Recognition of a sulfur relay protein by a helical minibinder

The binder covered a patch of the TusE/DsrC/DsvC family sulfur relay protein where two valines and a tyrosine lay among positively charged side chains.

Target sequence: MPTATYADTAVPVDDEGFFTDPARWTEPMAEQIATEAGIEALTDRHWTVIRFMREQYAAKGTGPTVRVLGKTSGVSVKELYQLFPKGPAKTAARIAGIPKPRGCI

Starting binder, 83 residues: DNFELPPLFPSPFAKRVFNRFARRILRELEANPDEPLTERYIRRLRRRARRVARRNGADADQASDAADAVVVEAEKEYERLHQ

The binder's third helix made most of the contacts. Its Asp65, Asp68 and Val72 lay across target Val66, Arg67 and Val77, flanked by salt bridges from Asp61 and Glu75. Binder loop residues Pro6 and Leu8 rested on target Tyr81.

All structures and effects here came from a predictive model, and real binding may differ. Each mutant carried swaps in the binder and was compared with the baseline, the best design up to that point.

1. Asp68Glu sent computed binding sharply down. The longer side chain still lay against target Val66 and Arg67, but binder Arg46 came near the like charge of target Arg67, and binder Val72 left target Gly70. Since the swap preserved charge, side-chain length probably mattered.

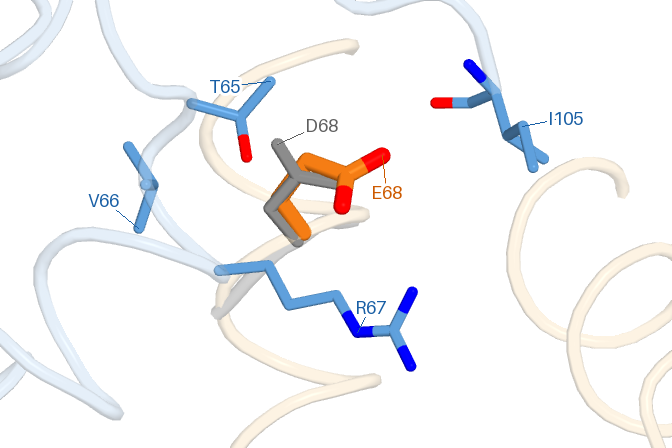
Asp68Glu, with the old side chain gray, the new one orange, and target Thr65, Val66, Arg67 and Ile105 blue. Each close-up shows one of several predicted models, with close polar atoms joined by dashes; the description keeps to bonds found in a majority of the models.

2. Glu75Ile was predicted to destabilize the complex greatly. The glutamate had formed salt bridges with target Arg67 and Lys71, whereas isoleucine met target Lys78 and Tyr81 in a different binding arrangement. The charge pairs had apparently helped position the helix.

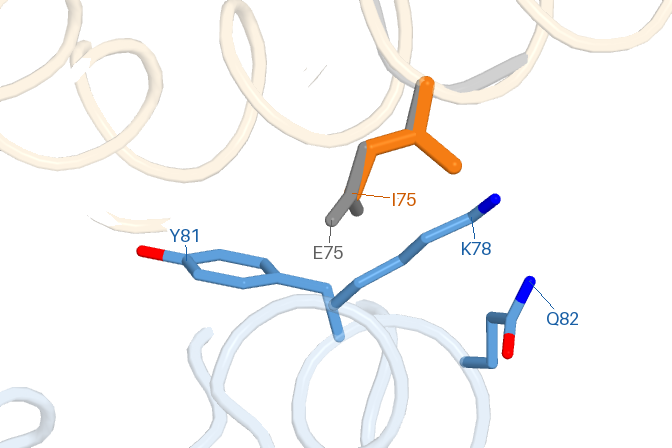
Glu75Ile with target Lys78, Tyr81 and Gln82, the old binder overlaid on the new pose.

3. With Asp65Trp, predicted affinity was lower. Aspartate had touched target Val66, Gly87 and Pro88 and hydrogen-bonded to the Ala89 backbone. Tryptophan lay on target Lys78 and Tyr81 as the binder shifted, which seemingly did not repay the loss of those contacts and of binder Asp61's bridge to target Lys90.

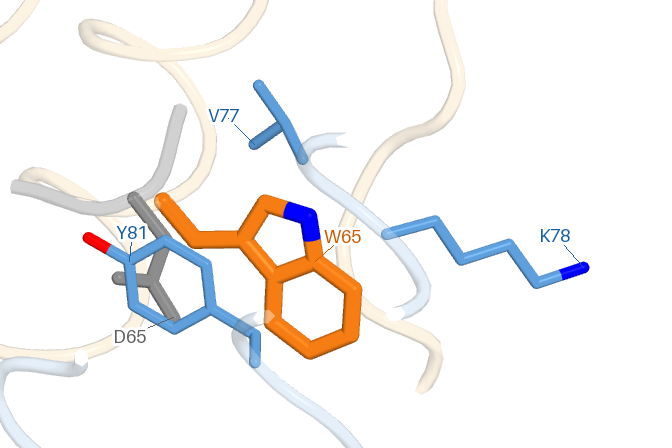
Asp65Trp with target Val77, Lys78 and Tyr81, the old binder overlaid on the new pose.

4. Ala69Tyr left computed binding about level and was not kept. In the third helix, alanine had only grazed the target, while tyrosine settled against its Val77 and Tyr81. Binder Asp68 gained a hydrogen bond to the target backbone and Asp65 lost one, so gains and losses may have cancelled.

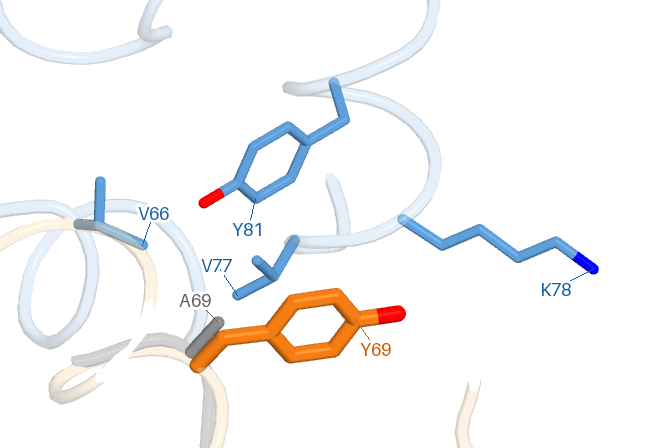
Ala69Tyr with target Val66, Val77, Lys78 and Tyr81.

5. Leu8Val + Phe18Ile + Asp61Ser + Ala69Tyr was far inferior by the score. Serine removed the charge that had paired with target Lys90 and Lys100, and Phe18Ile altered a first-helix position lacking stable target contact. The mutant could not be placed reliably, leaving the cause uncertain.

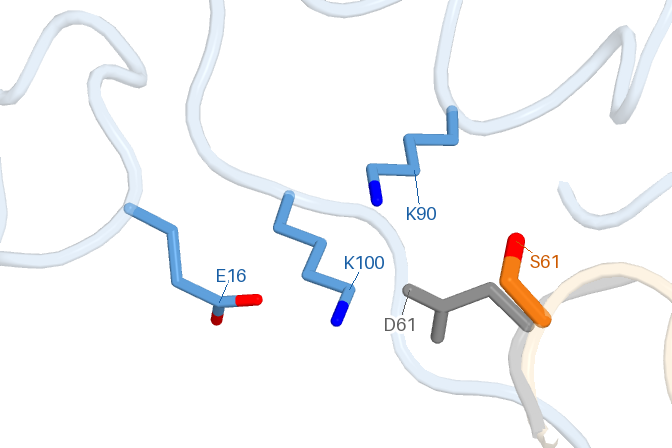
Asp61Ser with target Glu16, Lys90 and Lys100, the mutant overlaid on the earlier pose.

6. Glu4Asp + Leu8Asn + Arg46Tyr + Asp65Leu gave much lower predicted affinity. The binder's loop lost its salt bridge to target Lys78 and its leucine contact with target Tyr81. The binder shifted, bringing Leu65 onto target Val77 and Tyr81 and parting Asp61 from target Lys90. No single swap could be blamed.

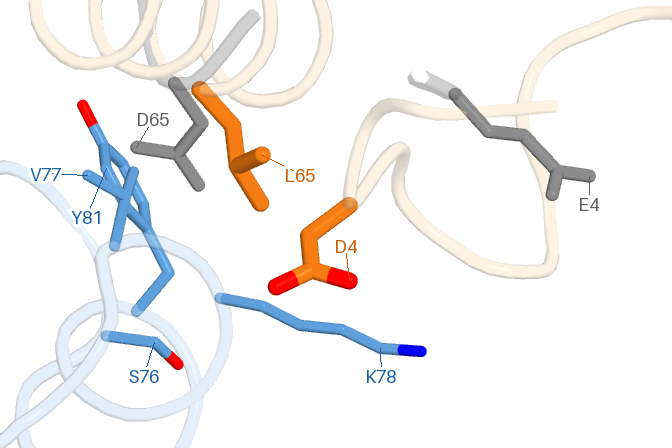
Asp65Leu and Glu4Asp with target Ser76, Val77, Lys78 and Tyr81, the old binder overlaid on the new pose.

7. Pro7Ala was predicted to stabilize the complex, and this mutant became the baseline. The loop proline had made no lasting contact, and alanine merely brushed target Tyr81, while binder Asp65 and Ala66 lost hydrogen bonds. The contacts did not explain the gain, though removing proline may have relaxed the loop.

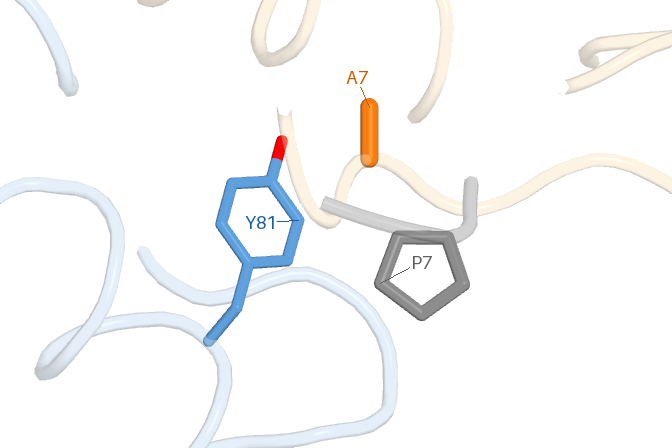
Pro7Ala with target Tyr81, the old binder overlaid on the new pose.

8. Leu8Ala + Arg46Glu + Ala69Ile + Val72Leu made little difference to predicted affinity and was set aside. Binder Glu46 paired with target Arg102, and Ile69 nestled against target Val66, Val77 and Tyr81. Perhaps offsetting this, binder position 8 left target Lys86, and Leu72 traded target Val77 for Lys71.

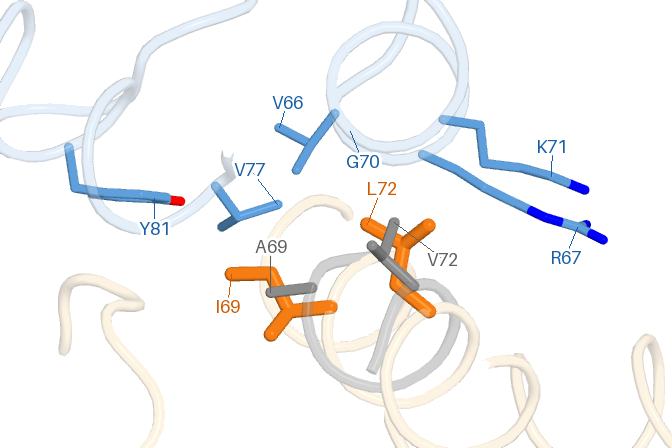
Val72Leu and Ala69Ile with target Val66, Arg67, Gly70, Lys71, Val77 and Tyr81.

9. For Arg50Leu + Asp65Asn + Asp68Glu + Val72Leu, computed binding went down steeply. Both aspartates had touched target Val66, and no dependable arrangement emerged without them. Asp68Glu, already costly alone, was a plausible contributor.

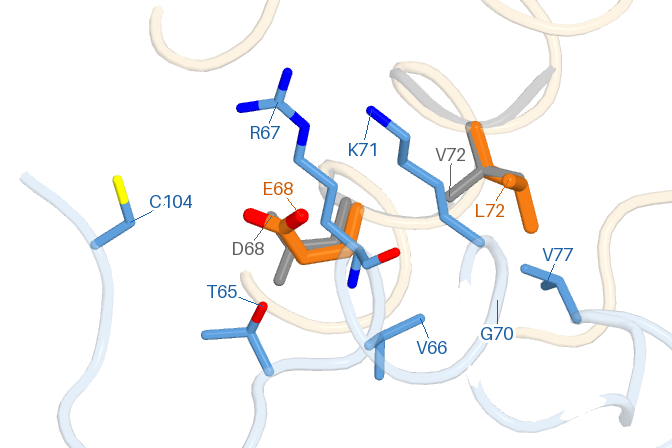
Val72Leu and Asp68Glu with target Thr65, Val66, Arg67, Gly70, Lys71, Val77 and Cys104, the mutant overlaid on the earlier pose.

10. Leu8Phe + Arg46Leu + Asp65Ile + Asp68Glu was predicted to destabilize the complex severely. In the baseline, Asp68 had hydrogen-bonded to the backbone of target Val66, a geometry glutamate might not match. The mutant's placement was too uncertain to confirm this.

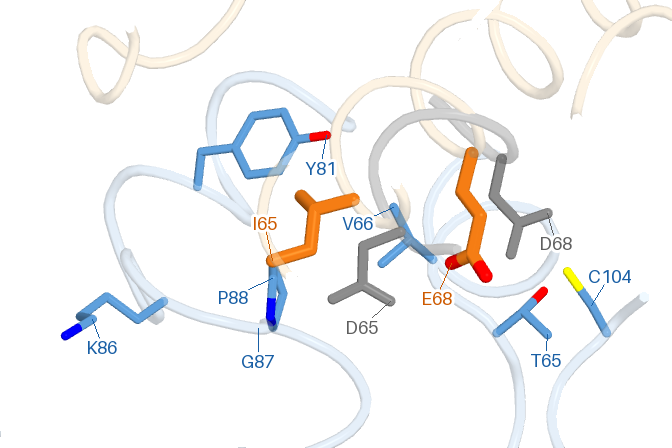
Asp65Ile and Asp68Glu with target Thr65, Val66, Tyr81, Lys86, Gly87, Pro88 and Cys104.

11. Ala7Trp + Asp65Val + Ala66Val + Asp68His proved greatly inferior by the score. Two alanines beside target Tyr81 grew larger, and both aspartates on target Val66 disappeared. Crowding or lost hydrogen bonding could have been responsible, but the new contacts were unresolved.

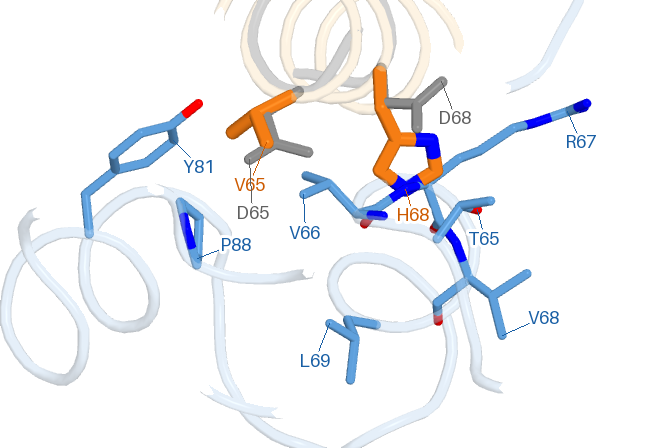
Asp68His and Asp65Val with target Thr65, Val66, Arg67, Val68, Leu69, Tyr81 and Pro88, the mutant overlaid on the earlier pose.

12. With Ile42Tyr + Arg46Val + Asp61Tyr + Val72Tyr, predicted affinity was far lower. Binder Tyr61 hydrogen-bonded to target Glu16 and spread over nearby residues, while Tyr72 reached target Lys71. However, position 61's salt bridges vanished, and binder Glu75 no longer rested against target Lys71. Broader contact may have been a poor substitute for charge pairing.

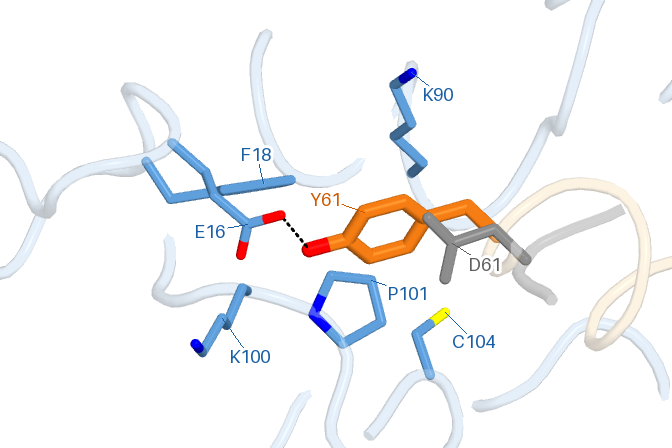
Asp61Tyr with target Glu16, Phe18, Lys90, Lys100, Pro101 and Cys104.

13. Ile42Tyr + Asp61Glu + Asp65Tyr + Ala69Leu was roughly equal by the score, and the baseline stood. The binder shifted: Glu61 exchanged the lysine bridges for hydrogen bonds to the backbone of target Lys86 and Gly87, Tyr65 covered target Val77, Lys78 and Tyr81, and Tyr42 met target Arg67. These contacts apparently compensated for those lost.

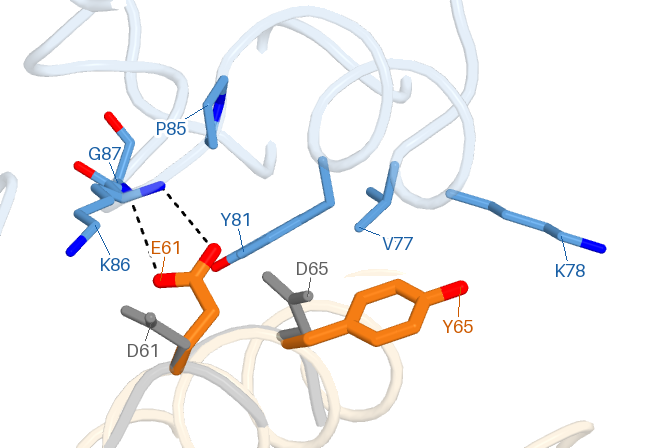
Asp65Tyr and Asp61Glu with target Val77, Lys78, Tyr81, Pro85, Lys86 and Gly87, the old binder overlaid on the new pose.

14. For Leu8Glu + Arg20Lys + Ala69Tyr + Val71Ile, computed binding went up, and all four swaps joined the baseline. Binder Tyr69 lay against target Val77 and Tyr81, where alanine had offered little, and Asp68 gained a hydrogen bond to the target's Arg67 backbone. Binder Ile71 kept valine's contact with that arginine, Glu8 left target Lys86 to skim Pro85, and Lys20 made no consistent contact. Tyrosine alone had been neutral in the starting design, so credit belonged to the combination.

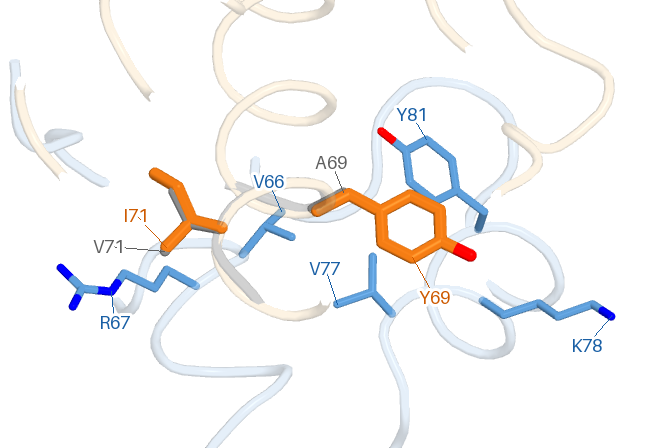
Ala69Tyr and Val71Ile with target Val66, Arg67, Val77, Lys78 and Tyr81.

15. Pro12Glu left predicted affinity essentially unchanged and was not retained. Neither residue at this first-helix position engaged the target, which probably explained the indifference.

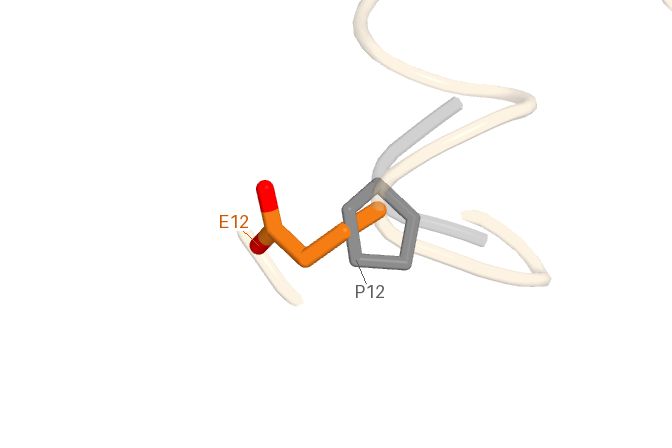
Pro12Glu, with no target residue near enough to draw.

16. Pro6Gln + Arg46Phe + Asp68Leu + Ile71Trp was predicted to destabilize the complex strongly. The replaced residues had touched target Tyr81, Cys104, Val66 and Arg67, and leucine's side chain could not reproduce aspartate's hydrogen bonds. Without a trustworthy model of the complex, the effects could not be separated.

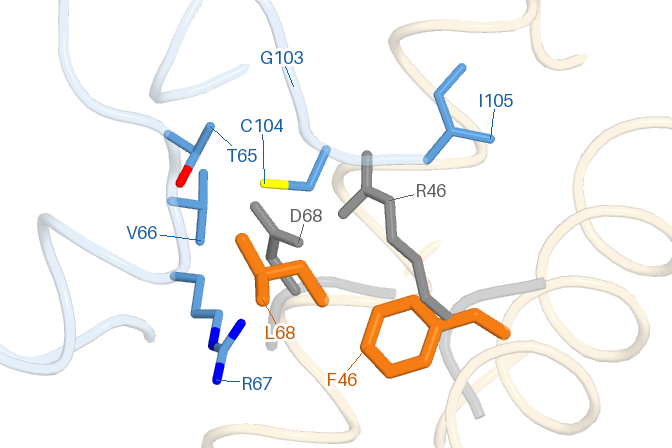
Asp68Leu and Arg46Phe with target Thr65, Val66, Arg67, Gly103, Cys104 and Ile105, the mutant overlaid on the earlier pose.

The best design was mutant 14, carrying Pro7Ala + Leu8Glu + Arg20Lys + Ala69Tyr + Val71Ile. It was far superior to the start by the score, and its interface was predicted with confidence.

Final binder: DNFELPAEFPSPFAKRVFNKFARRILRELEANPDEPLTERYIRRLRRRARRVARRNGADADQASDAADYVIVEAEKEYERLHQ

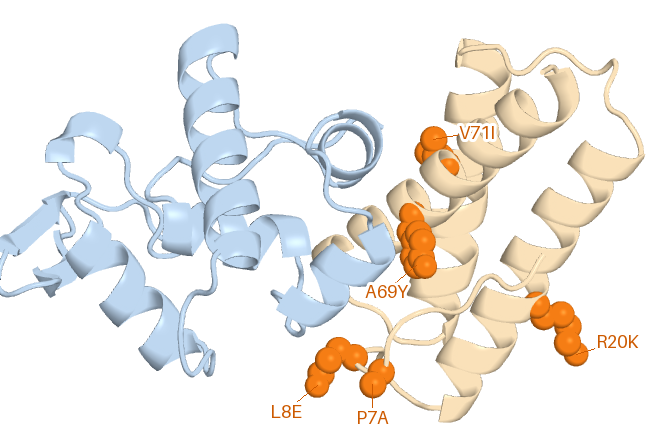
The final complex, with the target pale blue, the binder pale orange and side chains differing from the start as orange spheres.

The predictions favored a third helix with acidic residues around a hydrophobic center. Binder Asp61 paired with target Lys90 and Lys100, Glu75 with target Arg67 and Lys71, and the short Asp68 hydrogen-bonded to the backbone of target Val66 and Arg67. Binder Tyr69, Ile71 and Val72 together covered target Val77, Tyr81 and Arg67. Outside that helix, binder Pro6, Glu39 and Arg46 met target Tyr81, Arg67 and Cys104, respectively, and alanine was preferred to proline at position 7.

The predictions disfavored a hydrophobic isoleucine at binder position 75 and every mutant that replaced Asp68, even with glutamate. Replacing binder Asp61 or Asp65 also accompanied lower computed binding, except in one shifted arrangement that only broke even.